Scientist: The target is a bacterial cupin: MKTRRFFVKSEDVETLAFKWGSFKVTCSPEVNGASGFSAGIVEMQPDGGHDRHNHPGAEEIIYVLAGEGEQMVEDEDGNPVVSAVTAGCTIYVPESRYHYTVNTGKEPMRVFVVYSPAGSERELRKLPDCRIVPAGPAAR

The starting antibody Fv, numbered sequentially along each chain, is: VH: EVQLVESGGGLVQPGGSLRLSCAASGFKIDLRRMTWVRQAPGKGLEWVSVISEDDDIYYADSVKGRFTISRHNSKNTLFLQMNSLRAEDTAVYYCARGRLTGGFDVWGQGTTVTVSS VL: DIQMTQSPSSLSASVGDRVTITCRASQSINRYLNWYQQKPGKAPKLLIFAATKLQTGAPSRFSGSGSGTDFTLTISSLQPEDFATYYCQQTYDRTSYTFGQGTKLEIK

Predicted structure:
Amino acid sequence: MKTRRFFVKSEDVETLAFKWGSFKVTCSPEVNGASGFSAGIVEMQPDGGHDRHNHPGAEEIIYVLAGEGEQMVEDEDGNPVVSAVTAGCTIYVPESRYHYTVNTGKEPMRVFVVYSPAGSERELRKLPDCRIVPAGPAAR
Amino acid sequence: EVQLVESGGGLVQPGGSLRLSCAASGFKIDLRRMTWVRQAPGKGLEWVSVISEDDDIYYADSVKGRFTISRHNSKNTLFLQMNSLRAEDTAVYYCARGRLTGGFDVWGQGTTVTVSS
Amino acid sequence: DIQMTQSPSSLSASVGDRVTITCRASQSINRYLNWYQQKPGKAPKLLIFAATKLQTGAPSRFSGSGSGTDFTLTISSLQPEDFATYYCQQTYDRTSYTFGQGTKLEIK
Repeated sequence: MKTRRFFVKSEDVETLAFKWGSFKVTCSPEVNGASGFSAGIVEMQPDGGHDRHNHPGAEEIIYVLAGEGEQMVEDEDGNPVVSAVTAGCTIYVPESRYHYTVNTGKEPMRVFVVYSPAGSERELRKLPDCRIVPAGPAAR
Repeated sequence: EVQLVESGGGLVQPGGSLRLSCAASGFKIDLRRMTWVRQAPGKGLEWVSVISEDDDIYYADSVKGRFTISRHNSKNTLFLQMNSLRAEDTAVYYCARGRLTGGFDVWGQGTTVTVSS
Repeated sequence: DIQMTQSPSSLSASVGDRVTITCRASQSINRYLNWYQQKPGKAPKLLIFAATKLQTGAPSRFSGSGSGTDFTLTISSLQPEDFATYYCQQTYDRTSYTFGQGTKLEIK
């Protein structure tokens, strides 16, 4: 009997591979039946990241697990608010708000992301440069 | 260290073509927004073209239809193909890397294009 | 295209002076505004991004302010190496990254 419903290891899920890094969705309707949110681990190579974007209709939490980066979130007036972020930092992205996270360090940056409601993770899967690596033991 | 080095400038007649190169080192150009900016003698900076991290491409109206920006990611090199050149295209051409919010933080030394009969 | 108008076109100042240069956008660009310094024969150098953020390695005497349509670059105490031309640039319209016409700062 698999315990994936409640306990999900990185080797249990596929990897969405990109030129800037990777994304492992570890909690979602598709992965484990979660209904109210989705979550996963993003790893960004040095200088990697995703430029200004948003998630229509969704809030996001980003927690920095390792490394260092630069985070931007637009305020209510559309002004970019920029800060350095390191391991232990919680970043709140209000619903639909434009933002970016980029790795400014020389080592891989790892973050845990949560989207509420679930669904924003599916847009990354649709990107033309997304390469899907099947589940299995991950080097990372 | 991060560097950009332009090459391929020169003297060309009106209606001619020229291909500029911008060799990058110390970073991967496909992770960055890359731009061409030109400066005519004694004039200000003029944005020419950009290719985004997602390969979205845009041109200034003055060059649209005549210039083509591209990059070769395995060679870490940005290109500007310039066709149907005009005297007003005479300028120093810079390549630069950046981010939409973070500005263009690294520039090459420039390469000079002269369009003259 | 969003037009960027700098003022003044040139100015003369002495070492130690406080200098301000302004940049006006033809429509709101929020804080998607960069400032560059360029010395003769050299490539531009980024000083300020996001209207107010000092670029790593830029001297702390440079500061930027503003939002919307009106922006200011300030040099708190002019140094000999600050005599150069300064450009603003908007990136709010990600399809066209227009520069201001430049402000030449000369020694008095």

Colleague: Every structure and binding outcome here is computed, and nothing has been measured.

Scientist: Give me a call on VH R33Y, VH R99Y and VL Y32S together: keep, cut, or indifferent?

Colleague: Cut; predicted binding worsens sharply. The arginines form salt bridges with the target's D51 and D47, and VL Y32 hydrogen-bonds to its R52 and E74. The variant has no reliable pose, and the blame can't be divided.

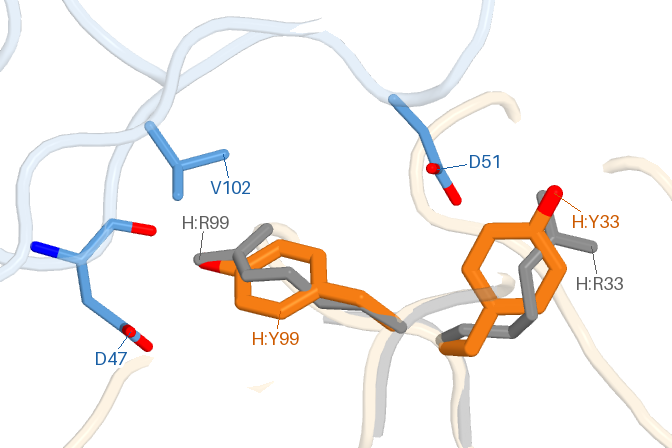
VH R99Y and R33Y overlaid on the earlier pose, old side chains gray and new orange, with target D47, D51 and V102 in blue. The close-ups each come from a single predicted structure, whose polar contacts are dashed; only those that persist from model to model count as bonds in the text.

Scientist: Hypothetically, would VH L31N make binding worse or better?

Colleague: Far worse, by prediction. This CDR-H1 leucine rests against the target's K19, W20, Q45 and D47. With polar asparagine no convincing complex forms, suggesting that nonpolar packing matters here.

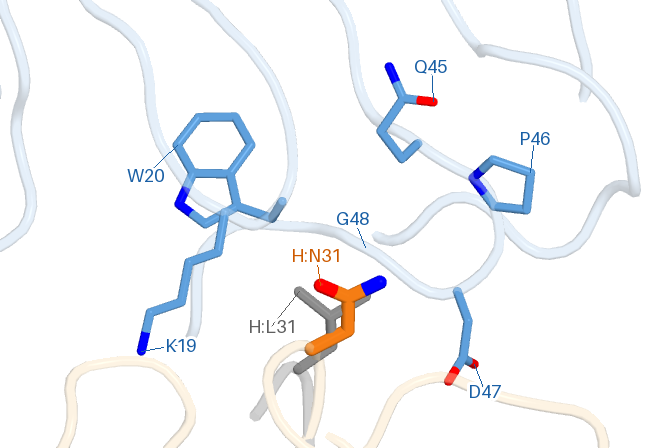
VH L31N beside target K19, W20, Q45 and D47.

Scientist: Could VL N30S give a tighter hold?

Colleague: No, the predicted hold stays similar, so the incumbent remains. Asparagine in CDR-L1 hydrogen-bonds to the target's G78 backbone, while serine leans on neighboring N79 instead. That bond looks dispensable.

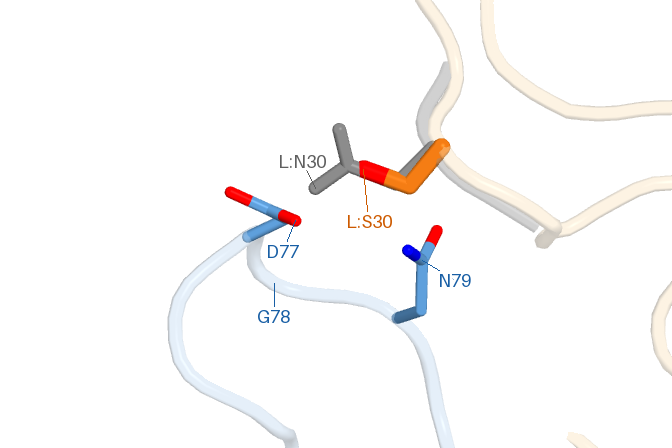
VL N30S beside target G78 and N79.

Scientist: Does a design with VH R32Y, D54E and R97A bind more tightly than the incumbent?

Colleague: No; predicted binding is much weaker. Both arginines pair with the target's D47, whereas VH D54 only grazes its K19 and H50. Losing both salt bridges at once may hurt, but no dependable pose emerges and no change is isolated.

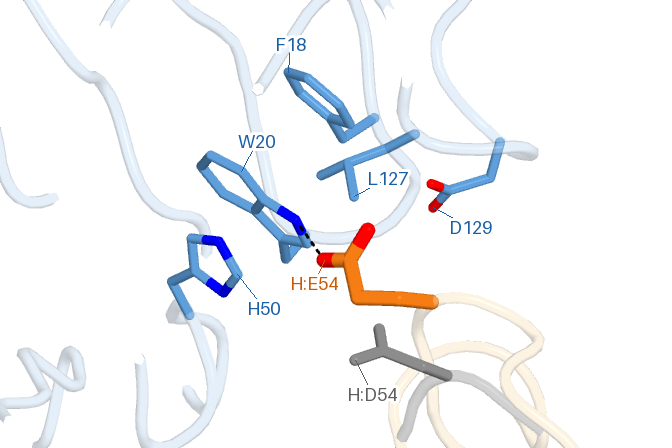
VH D54E near target W20, H50 and D129.

Scientist: What's your call on VH K28S, VH L31F and VL N30P?

Colleague: Cut; computed binding falls steeply. The changes replace the side chains hydrogen-bonding to the target's Q45 and G78, and put a ring in the leucine's place. Crowding is possible, but the model can't place this design confidently.

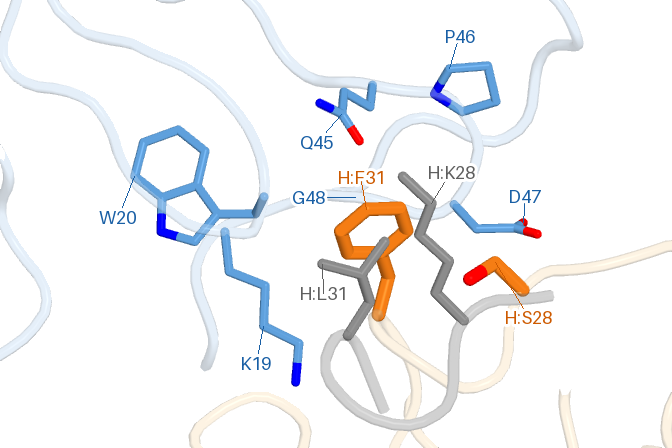
VH L31F and K28S beside target K19, W20, Q45 and D47.

Scientist: Would VH L100F make binding worse or better?

Colleague: Better, by prediction, and it becomes the incumbent. This CDR-H3 leucine contacts the target's D51, including through a backbone hydrogen bond. Phenylalanine loses that bond but spreads across the target's G49, H50, D51, Y100 and V102, so broader packing probably explains the gain. Meanwhile VH R99 switches its salt bridge from target D47 to E70, and VL R94 gains one with D51.

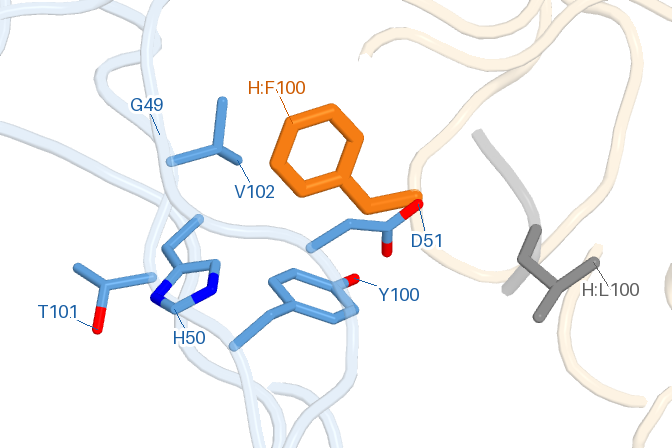
VH L100F, with the old binder overlaid on the new pose, beside target G49, H50, D51, Y100 and V102.

Scientist: Could VH L31F, VL R31K and VL F49L tighten the hold?

Colleague: No, the predicted hold is far looser, with no trustworthy pose. In the incumbent, VL R31 lies against the target's N79 and P80, and framework VL F49 brushes its E70 and V82. Replacing VH L31 again coincides with a collapse, though the other changes could contribute.

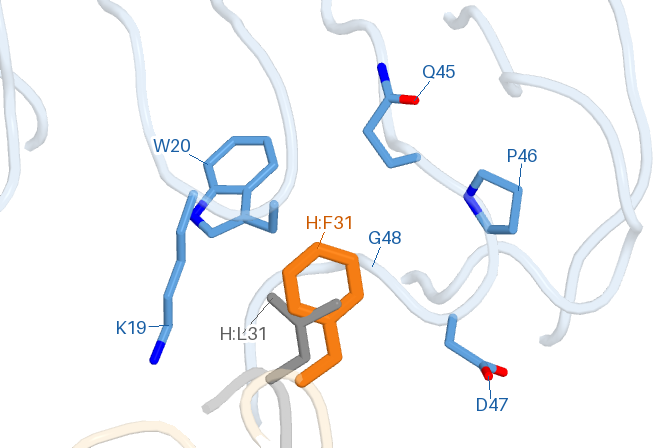
VH L31F beside target K19, W20, Q45 and D47.

Scientist: Does the VH F100Y design bind more tightly than the incumbent?

Colleague: No; modelled binding is weaker. Tyrosine loses phenylalanine's broad packing and only skims the target's D51. The added hydroxyl presumably fits poorly where the plain ring sits.

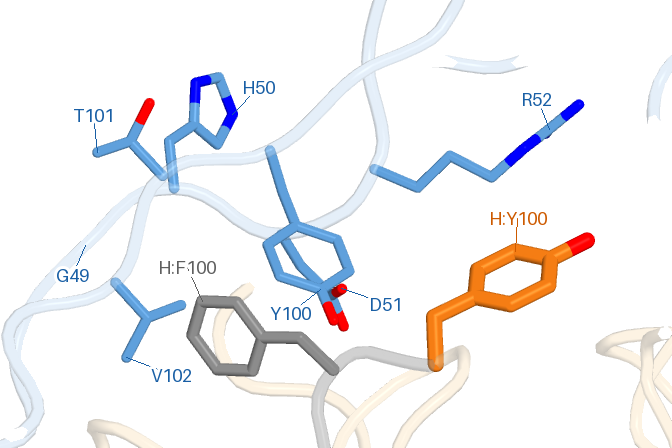
VH F100Y beside target G49, H50, D51, Y100 and V102.

Scientist: Keep, cut, or indifferent on VH F100L with VH T101S?

Colleague: Cut; predicted binding worsens greatly. The ring goes, as does the methyl of a threonine that touches the target's Y100. No reliable pose remains, although the starting design has one with leucine, so the ring's loss may not be the whole explanation.

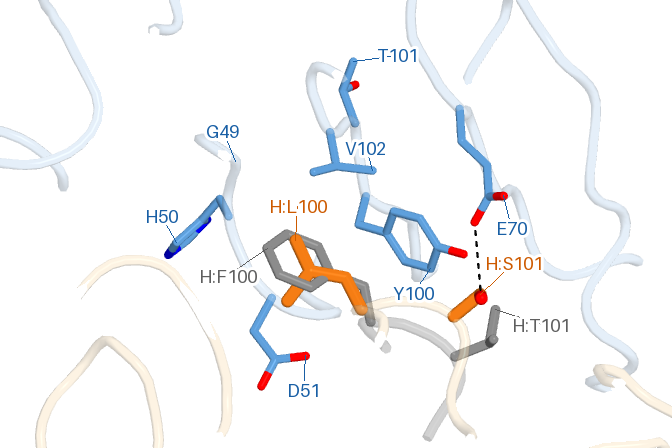
VH F100L and T101S beside target H50, D51, Y100 and V102.

Scientist: Would VH T101V with VL R31Y be worse or better?

Colleague: Worse, as modelled. Valine adds contact with the target's P80, and tyrosine with its G78. However, the backbone hydrogen bond from VL R31 to target N79 disappears, as do bonds from VL N30 and K53 to the target's G78 and V82 backbones. Those losses may outweigh the new contacts.

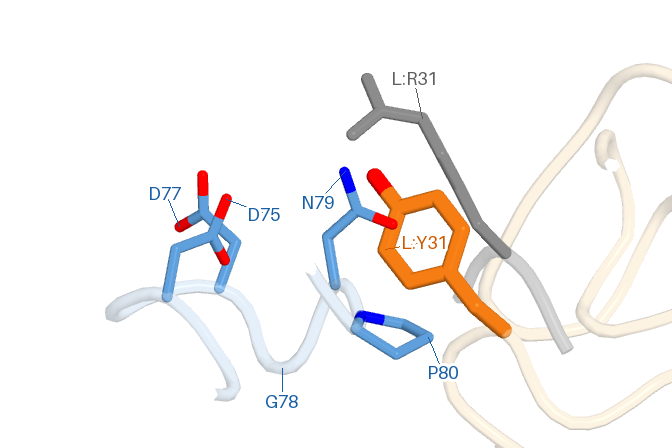
VL R31Y beside target G78, N79 and P80.

Scientist: Could VH E53Q with VL N30T give a tighter hold?

Colleague: Yes, a tighter predicted hold, and both carry forward. The CDR-H2 glutamate sits near the target's D51, also negative. Neutral glutamine removes that repulsion and hydrogen-bonds to the target's G49 and D51 backbones. Threonine preserves asparagine's contacts with target G78 and N79. Charge relief is the likelier cause, though neither change appears alone.

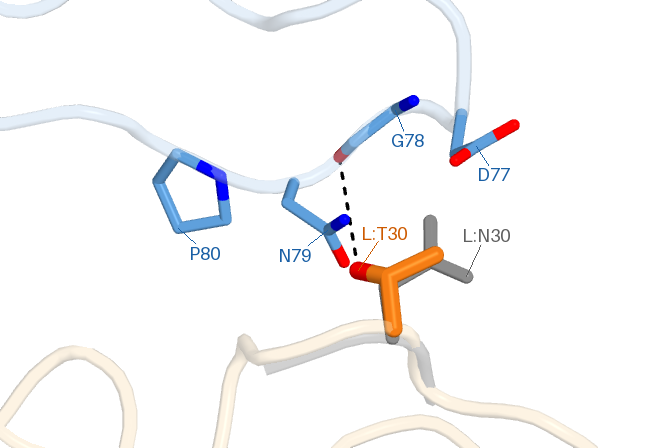
VL N30T beside target G78, N79 and P80.

Scientist: Does a design with VH R32F, G98V and T101S bind more tightly than the incumbent?

Colleague: Yes, it is predicted to, and it becomes the incumbent. VH F32 packs against the target's D47 in place of a salt bridge, and VH S101 trades packing on target Y100 for a backbone hydrogen bond. VH 98 has no steady contact before or after. VH Q53 exchanges its bonds to the target's G49 and D51 backbones for one to the D51 side chain, while VH R33 loses its salt bridge there. The credit stays shared, but serine evidently can work alongside VH F100.

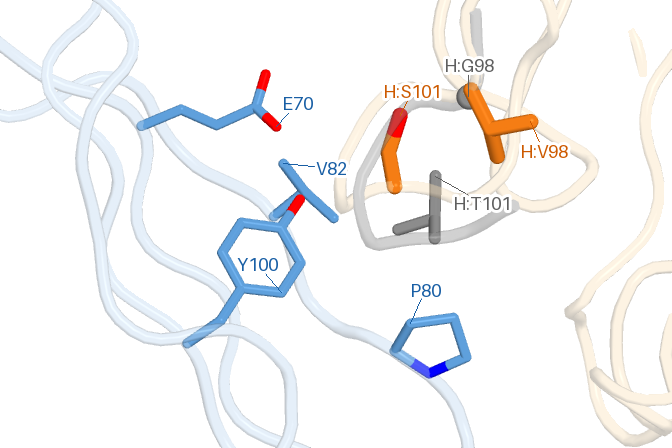
VH T101S and G98V near target E70, P80, V82 and Y100.

Scientist: Your call on VH L31N, VH R33Y and VL Y32R?

Colleague: Cut; predicted binding drops sharply, leaving no credible pose. VH R33 now hardly reaches the target's D51, but VL Y32 hydrogen-bonds to its E74 and packs against P80. VH L31N is damaging alone in the starting design, so it may suffice here.

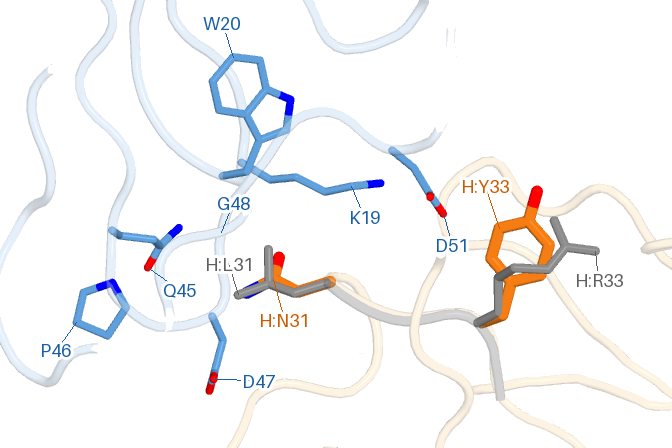
VH L31N and R33Y overlaid on the earlier pose, near target K19, W20, D47 and D51.

Scientist: Would VL R31S be worse or better?

Colleague: Neither, by prediction, so arginine stays. Serine loses contact with the target's P80 but keeps the backbone hydrogen bond to N79, suggesting that the long, charged side chain adds little.

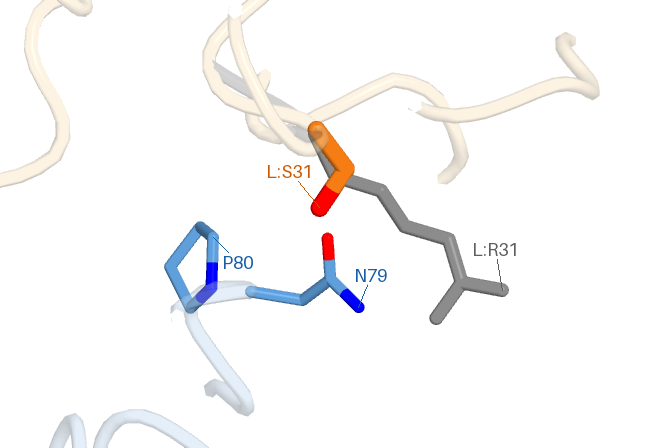
VL R31S beside target N79 and P80.

Scientist: Could VL T30P with VL R31K tighten the hold?

Colleague: No, the computed hold stays similar, and the incumbent stands. Proline still packs against the target's G78 and N79 without threonine's hydrogen bond, and lysine reproduces arginine's contacts. VL S67 also loses its bond to target N79, so this edge seems forgiving.

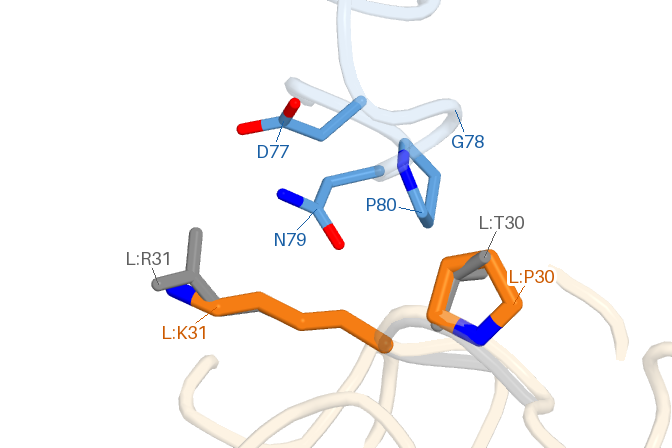
VL T30P and R31K beside target G78, N79 and P80.

Scientist: Which design is best overall?

Colleague: The one with VH R32F, E53Q, G98V, L100F and T101S plus VL N30T. It has a confidently modelled interface and is predicted to bind far better than the start: VH: EVQLVESGGGLVQPGGSLRLSCAASGFKIDLFRMTWVRQAPGKGLEWVSVISQDDDIYYADSVKGRFTISRHNSKNTLFLQMNSLRAEDTAVYYCARVRFSGGFDVWGQGTTVTVSS VL: DIQMTQSPSSLSASVGDRVTITCRASQSITRYLNWYQQKPGKAPKLLIFAATKLQTGAPSRFSGSGSGTDFTLTISSLQPEDFATYYCQQTYDRTSYTFGQGTKLEIK

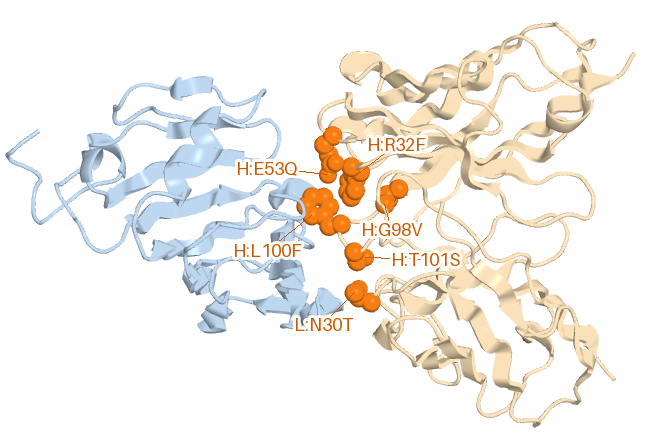
The final complex, target pale blue and binder pale orange, with changed side chains as orange spheres.

Scientist: What does this target want from a binder?

Colleague: The predictions favor two nonpolar anchors: leucine at VH 31 against the target's K19, W20, Q45 and D47, and phenylalanine at VH 100 across its G49 to D51, Y100 and V102. Around them, they favor neutral, polar glutamine at VH 53 and accept phenylalanine at VH 32 and serine at VH 101, all seen only in combinations. The best design also pairs VH R99 with target E70 and VL R94 with target D51, and keeps VL Y32 against target E74 and P80. VL 30 and 31 tolerate several side chains.

The predictions argue against replacing VH L31, using tyrosine or leucine at VH 100 and, more tentatively, placing negative charge beside the target's D51 or losing several hydrogen bonds along its G78 to V82 stretch.